# Fitting an antibody Fv to a DM13 domain-containing protein

A phenylalanine on a surface loop marks this site, with side chains from both antibody chains gathered around it. It belongs to the target, a DM13 domain-containing protein from Alphaproteobacteria. All structures and effects described here are computed predictions, and none has been checked by experiment.

Target sequence: MNLSRRQFAGLTLSAAAVSMLGIQPTLAADSTRQGAFTGRSNHITTGAVSVVKKGDKTVVVLGKDFSFDGAPDPKLAFGTNGKYVKGTFIQKNLPKKNWTGASEHVVPAGIDTSKFDEVYLWCEQFNVPLGVAKIK

Starting Fv: VH: QVQLVQSGAEVKKPGASVKVSCKASGYTFTNYAIHWVRQAPGQGLEWMGWIYPLVGRTNYAQKVQGRVTMTADTSTSTAYMDLRSLRSDDTAVYYCARLGDKGAMDVWGQGTTVTVSS VL: DIVMTQTPLSLSVTPGQPASISCKSSQSLLYSEDRYALYWYLQKPGQPPQLLIYEASNRASGVPDRFSGSGSGTDFTLKISRVEAEDVGIYYCMQFLDERATFGQGTKVEIK

Predicted complex (target, then binder):
Amino acid sequence: MNLSRRQFAGLTLSAAAVSMLGIQPTLAADSTRQGAFTGRSNHITTGAVSVVKKGDKTVVVLGKDFSFDGAPDPKLAFGTNGKYVKGTFIQKNLPKKNWTGASEHVVPAGIDTSKFDEVYLWCEQFNVPLGVAKIK
Amino acid sequence: QVQLVQSGAEVKKPGASVKVSCKASGYTFTNYAIHWVRQAPGQGLEWMGWIYPLVGRTNYAQKVQGRVTMTADTSTSTAYMDLRSLRSDDTAVYYCARLGDKGAMDVWGQGTTVTVSS
Amino acid sequence: DIVMTQTPLSLSVTPGQPASISCKSSQSLLYSEDRYALYWYLQKPGQPPQLLIYEASNRASGVPDRFSGSGSGTDFTLKISRVEAEDVGIYYCMQFLDERATFGQGTKVEIK
């Protein structure tokens, strides 16, 4: 396993890490907002996350340090003011192979992510947040 | 098609333990949590807790905290509920139920009668 | 833990007449915009419970449309527009907020 498109695909880089690699992470992207997960509902959910716009696509990028301790039916979603907003689920569950490490998740068309300043990992079976990241 | 099949009835003395099994079929066992719910004779439903089999995470009702252990064997698609230090007021029918999408208990086992008598 | 209170505890209904069961929670069951962690189950005589309503107002698959759920916040209602003989049993509301469940006491529905 390795990091194809190592700067962009599935990797959130700090300013220092970007400087060391000599690559500008936003060169191929229209905008990037980023943050880090804090666990909720007694779950451990940690690591960096970015919301990246590339043309008409938006992608949620989980960093290489992403770590999630597990729940059924975990979905990436958006919110604001400390609350998940209905209808913002990325439709597929986060697969177990992506509960740790870097990954990319395309946001479905029809979701305007600019309205939200939080990324959630949400459990629909338990109806609770598993983790929240404020993004800016 | 989706089924939860439980072990047979048990008669126990106070102070003993009981272990009830719940075998799942017709779905991917590790994708869903399993609740345990009991019902004393002539009484309502009482939630005991749940287990998520893939990682073994549990949550127990306060009334049984310290006396219950819920486990799962993913190789046999079977959940277990072990209740220790039995008292006469633990006499009940014990149900397992799958936690389905949107938070519902959507599939139930047939129930296991546990009788605790001196 | 959230306390769930059902009224009435017993209900005797003439066939074809409506029935209404109230369920009140000790705190709001709102978990997302306009979604409530409130569920209704029917336990027919000699059977395990079966799901009727999820998230306050959505009928489970196969549930007749004479059953409807409504409510918000802390106050919820199950209605049966025309009670039939097969509807006899004990009705339970349940909350499932914050990964912990509690049931109401149950409402026994009988035919007069």

Numbering is sequential along each chain. Binder residues are labelled VH or VL, and residues without a chain label, such as that phenylalanine, Phe126, are the target's. Each step makes one replacement in the running best, which at first is the starting Fv.

## 1. VL R35T

With VL R35T, in CDR-L1, predicted affinity increases. VL Arg35 forms a salt bridge with Glu124 but also lies against the positively charged Lys86. Threonine gives up the salt bridge and keeps the Lys86 contact, while VL Ser32 gains a hydrogen bond to the Lys86 backbone. VH Lys102 now meets Glu124, though it brings its own positive charge near Lys86. A small neutral residue may let CDR-L1 settle more comfortably against the lysine. This variant becomes the running best.

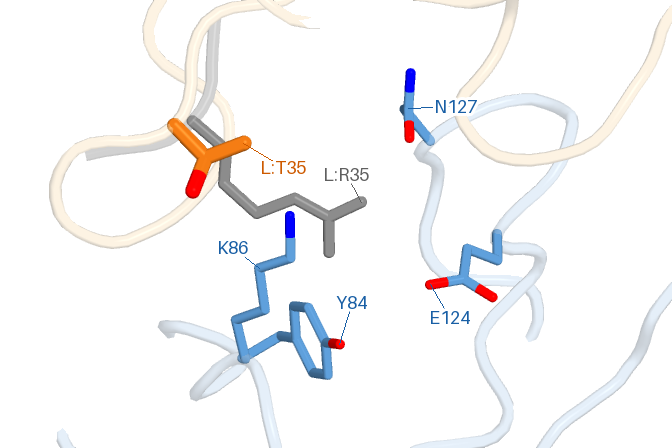
VL R35T, with the old side chain in gray, the new one in orange, and target residues Tyr84, Lys86, Glu124 and Asn127 in blue. In every panel, a dashed line is a polar contact in that particular model; the discussion ignores those that don't recur across predictions.

## 2. VL Y39E

VL Y39E, also in CDR-L1, is predicted to be strongly deleterious. VL Tyr39 hydrogen bonds to Asn127, and with glutamate there the complex cannot be modelled reliably. Glutamate is shorter, charged and normally unable to donate a hydrogen bond from its side chain, so it probably cannot stand in for the tyrosine. The replacement is dropped.

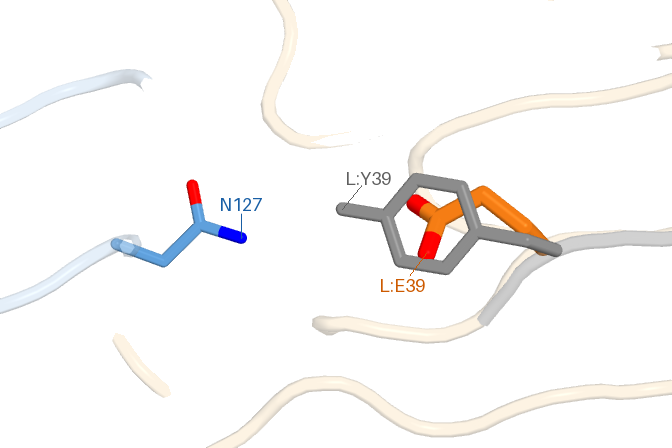
VL Y39E beside target Asn127.

## 3. VH W50F

The CDR-H2 replacement VH W50F scores far below the running best. VH Trp50 rests against Phe126, whereas the variant has no dependable binding geometry from which to read contacts. An aromatic ring alone seems insufficient, and the broad indole may be needed to cover Phe126. Tryptophan stays.

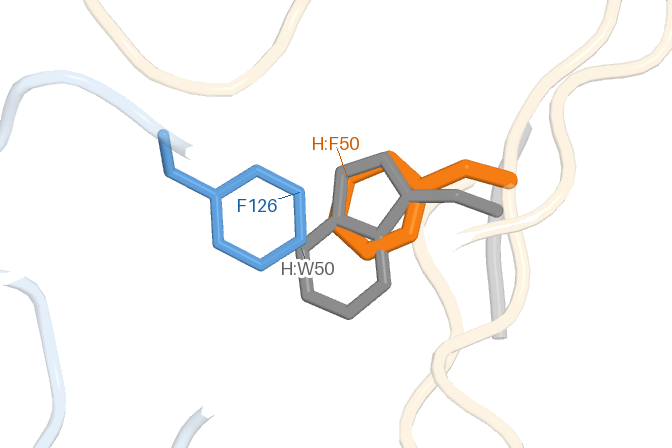
VH W50F with target Phe126.

## 4. VH N31F

VH N31F, in CDR-H1, is predicted to diminish binding sharply. VH Asn31 hydrogen bonds to Gln125 through its own backbone, and the variant cannot be placed on the target with any certainty. Phenylalanine has the same backbone groups, so that bond does not readily explain the loss. A large hydrophobic ring may simply suit this polar spot poorly. Asparagine is retained.

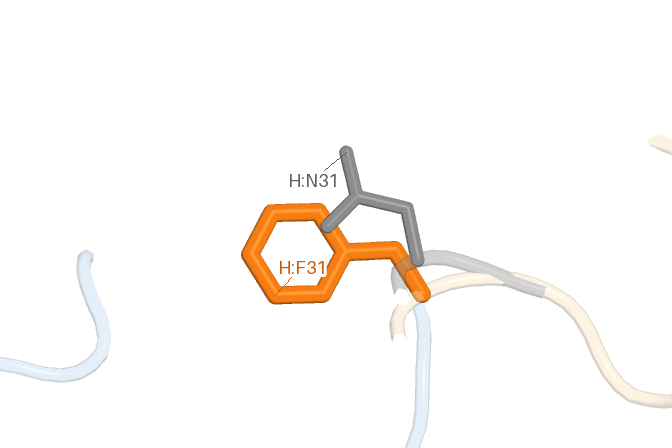
VH N31F, with the variant laid onto the earlier design's pose and no target residue near enough to draw.

## 5. VH L99P

VH L99P, in CDR-H3, is predicted to boost binding. VH Leu99 touches both Gln125 and Phe126. Proline keeps only the Gln125 contact, but the backbone of VH Ala33 gains a hydrogen bond to that glutamine. The compact, rigid ring may restrain CDR-H3 and leave room for Gln125 to approach CDR-H1. Proline is carried forward.

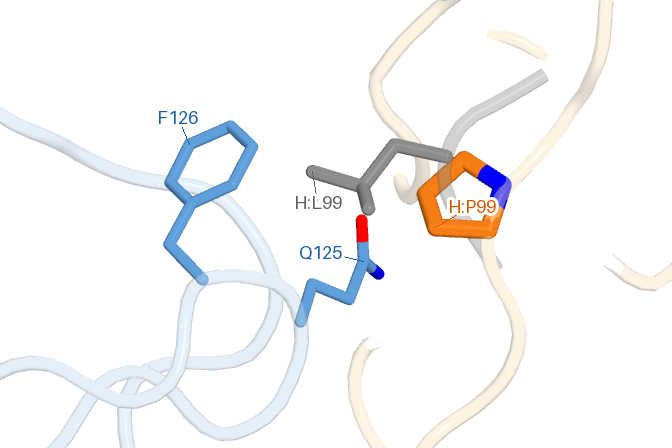
VH L99P next to target Gln125 and Phe126.

## 6. VH G103A

VH G103A, further along CDR-H3, scores above the running best. VH Gly103 at this stage only grazes Glu124, Gln125 and Asn127, and alanine makes no consistent target contact, so direct packing does not explain the gain. A close approach between the negative charges of VH Asp101 and target Asp73 disappears in this model. That may help, as may the lower backbone flexibility that comes with replacing glycine. Alanine joins the running best.

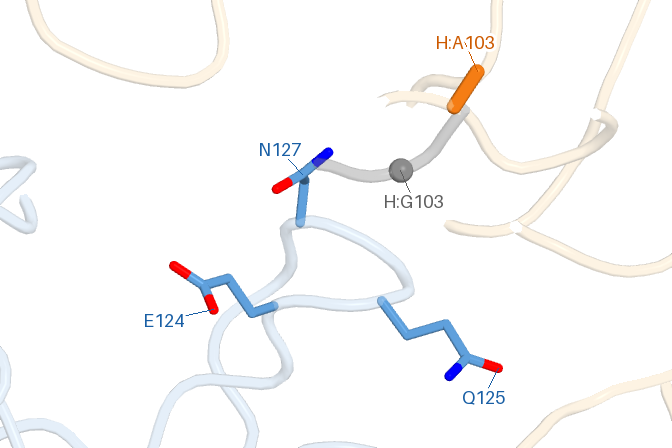
VH G103A with target Glu124, Gln125 and Asn127.

## 7. VH L54A

Predicted affinity decreases with VH L54A, in CDR-H2. VH Leu54 lies against Lys96 and Trp99, while alanine just brushes Lys96 and no longer reaches Trp99. The indole and the lysine's hydrocarbon stem offer a nonpolar surface that a methyl group is probably too small to cover. The running best is unchanged.

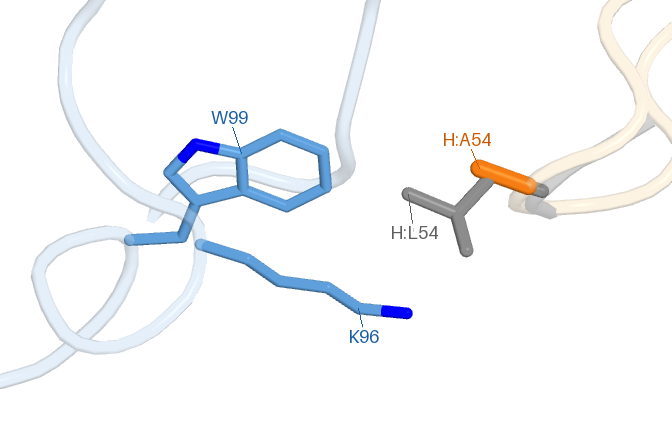
VH L54A near target Lys96 and Trp99.

## 8. VL F96W

VL F96W, in CDR-L3, is predicted to be highly deleterious. VL Phe96 sits against Phe126, and the tryptophan variant yields no trustworthy model of the complex. The larger ring plausibly crowds a snug space. Together with step 3, this suggests that the aromatic residues around Phe126 are not interchangeable, each being sized for its place. Phenylalanine stays.

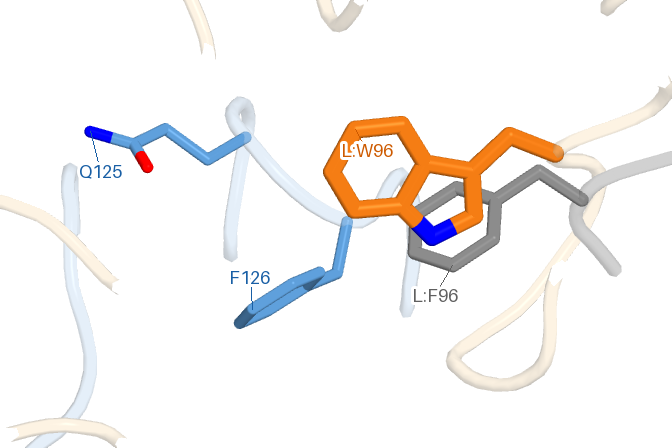
VL F96W alongside target Gln125 and Phe126.

## 9. VH L54Y

VH L54Y is predicted to be beneficial. Tyrosine contacts Lys96 and Trp99, just as leucine does, so the difference presumably lies in how well it fits them. A flat aromatic ring can lie along a lysine side chain, interact favorably with its charge and meet an indole over a broad area. The running best now carries VH Tyr54.

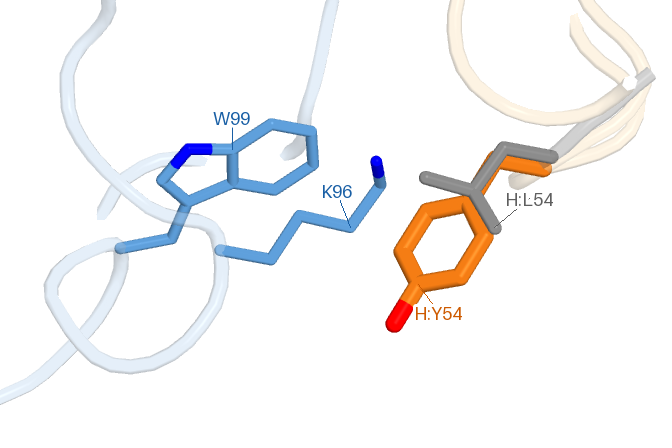
VH L54Y with target Lys96 and Trp99.

## 10. VH Y54R

With VH Y54R, predicted affinity decreases steeply. Arginine still reaches Lys96 and Trp99, but two neighboring interactions of the running best vanish: the hydrogen bond from VH Asn31 to Lys96 and the contact of VH Tyr52 with Trp99. A positive charge beside Lys96 may repel it and unsettle the patch, so bulk alone appears not to be enough. Tyrosine is kept.

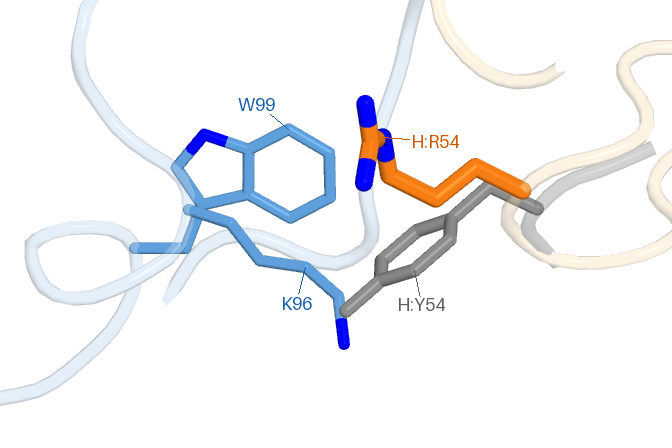
VH Y54R beside target Lys96 and Trp99.

## 11. VH Y54W

VH Y54W scores about level with the running best. Tryptophan maintains the contacts with Lys96 and Trp99, while VH Arg57 loses a hydrogen bond to the Ser41 backbone. Across the residues tried, this position seems to prefer a large uncharged side chain, ideally an aromatic one. The bigger ring brings no clear advantage, and tyrosine remains.

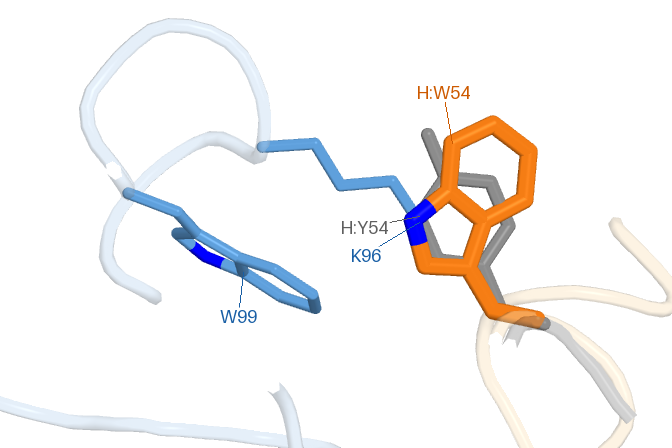
VH Y54W next to target Lys96 and Trp99.

## 12. VH Y52L

VH Y52L, in CDR-H2, is predicted to diminish binding severely. VH Tyr52 spans Ala71, Pro72 and Trp99, and with leucine no convincing arrangement of the complex emerges. Aromatic rings stack well on proline, and a shorter, branched side chain likely cannot bridge these two target loops. The variant is set aside.

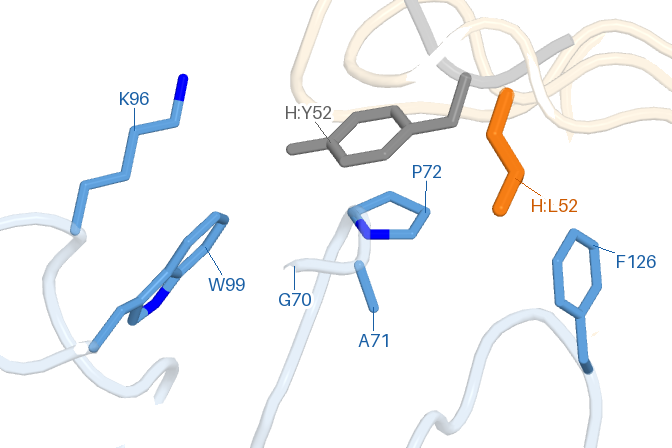
VH Y52L among target Gly70, Ala71, Pro72, Lys96, Trp99 and Phe126.

## 13. VL L97M

VL L97M, in CDR-L3, is predicted to be neutral. Neither leucine nor methionine holds a persistent contact with the target, which fits an uneventful exchange of similar hydrophobic residues. VL Thr35 gains a hydrogen bond to Lys86, without evident benefit. The running best keeps leucine.

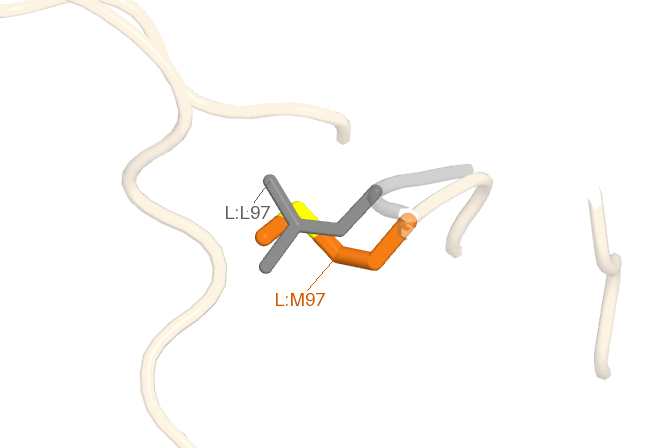
VL L97M, with no target residue close enough to be shown.

## 14. VH A103S

Predicted affinity is essentially unchanged by VH A103S. In the current running best VH Ala103 touches Gln125, whereas serine has no lasting target contact. That contact therefore seems to matter little, and the shared advantage over glycine may come from a less flexible loop. Alanine is retained.

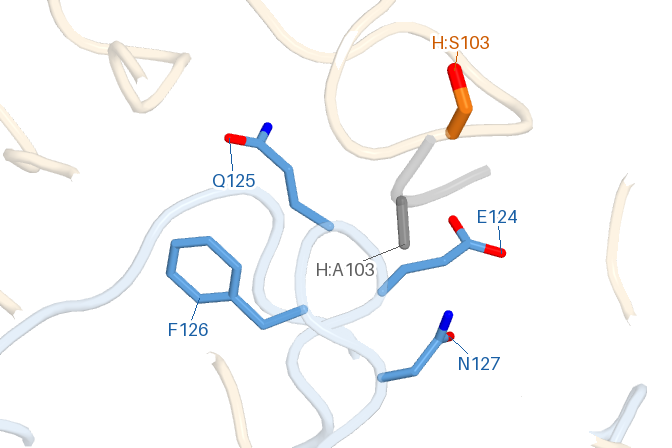
VH A103S with target Glu124, Gln125, Phe126 and Asn127.

## 15. VH Y32V

VH Y32V, in CDR-H1, scores far below the running best. VH Tyr32 lies against Gln125, which valine scarcely reaches. VH Tyr52 also loses its contact with Trp99, and a new hydrogen bond from the VL Phe96 backbone to Asn127 does not compensate. The tyrosine ring probably both encloses Gln125 and helps seat the neighboring VH loops. The replacement is not kept.

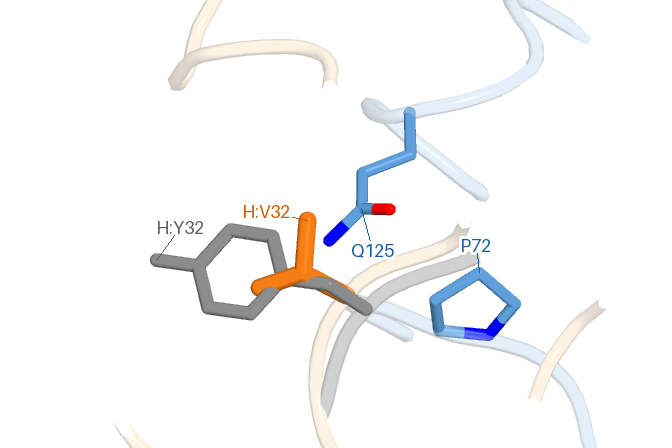
VH Y32V near target Pro72 and Gln125.

## The final design

The best design overall combines VL R35T with VH L54Y, L99P and G103A. It scores far above the starting Fv, and its interface is modelled with confidence.

Final Fv: VH: QVQLVQSGAEVKKPGASVKVSCKASGYTFTNYAIHWVRQAPGQGLEWMGWIYPYVGRTNYAQKVQGRVTMTADTSTSTAYMDLRSLRSDDTAVYYCARPGDKAAMDVWGQGTTVTVSS VL: DIVMTQTPLSLSVTPGQPASISCKSSQSLLYSEDTYALYWYLQKPGQPPQLLIYEASNRASGVPDRFSGSGSGTDFTLKISRVEAEDVGIYYCMQFLDERATFGQGTKVEIK

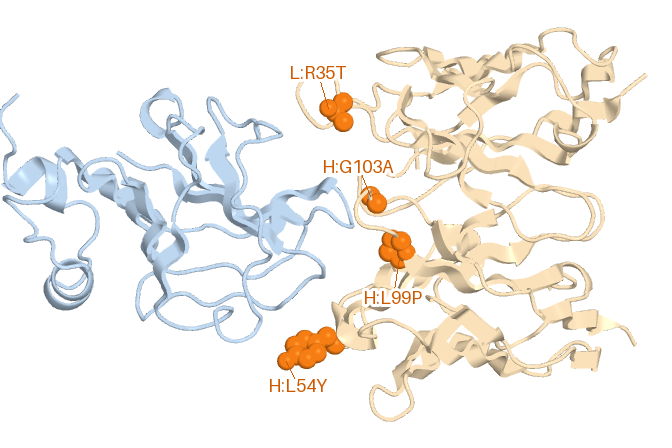
The whole final complex, with the target in pale blue, the binder in pale orange and the side chains that differ from the start as orange spheres.

## What this target wants

The predictions favor a binder that encloses Gln125, Phe126 and Asn127 with closely fitted aromatic residues. VH Trp50 and VL Phe96 flank Phe126, VH Tyr32 covers Gln125, and VL Tyr39 hydrogen bonds to Asn127. The backbones of VH Asn31 and VH Ala33 add hydrogen bonds to Gln125. Nearby, CDR-H3 fares best with compact residues: proline at VH 99 and alanine or serine at VH 103.

On the patch formed by Pro72, Lys96 and Trp99, the models favor tyrosine at VH 52 and tyrosine or tryptophan at VH 54. Beside Lys86 they prefer a small neutral threonine to arginine at VL 35, and in the final design VL Glu55 gives that lysine a salt bridge. VH Asp101 again lies near Asp73 in the final model, so relief of that repulsion is a doubtful explanation for step 6.

The predictions argue against resizing the rings around Phe126, trading the tyrosines at VH 32, VH 52 or VL 39 for the shorter side chains tried, placing a bulky ring at VH 31, and putting either a very small or a positively charged residue at VH 54.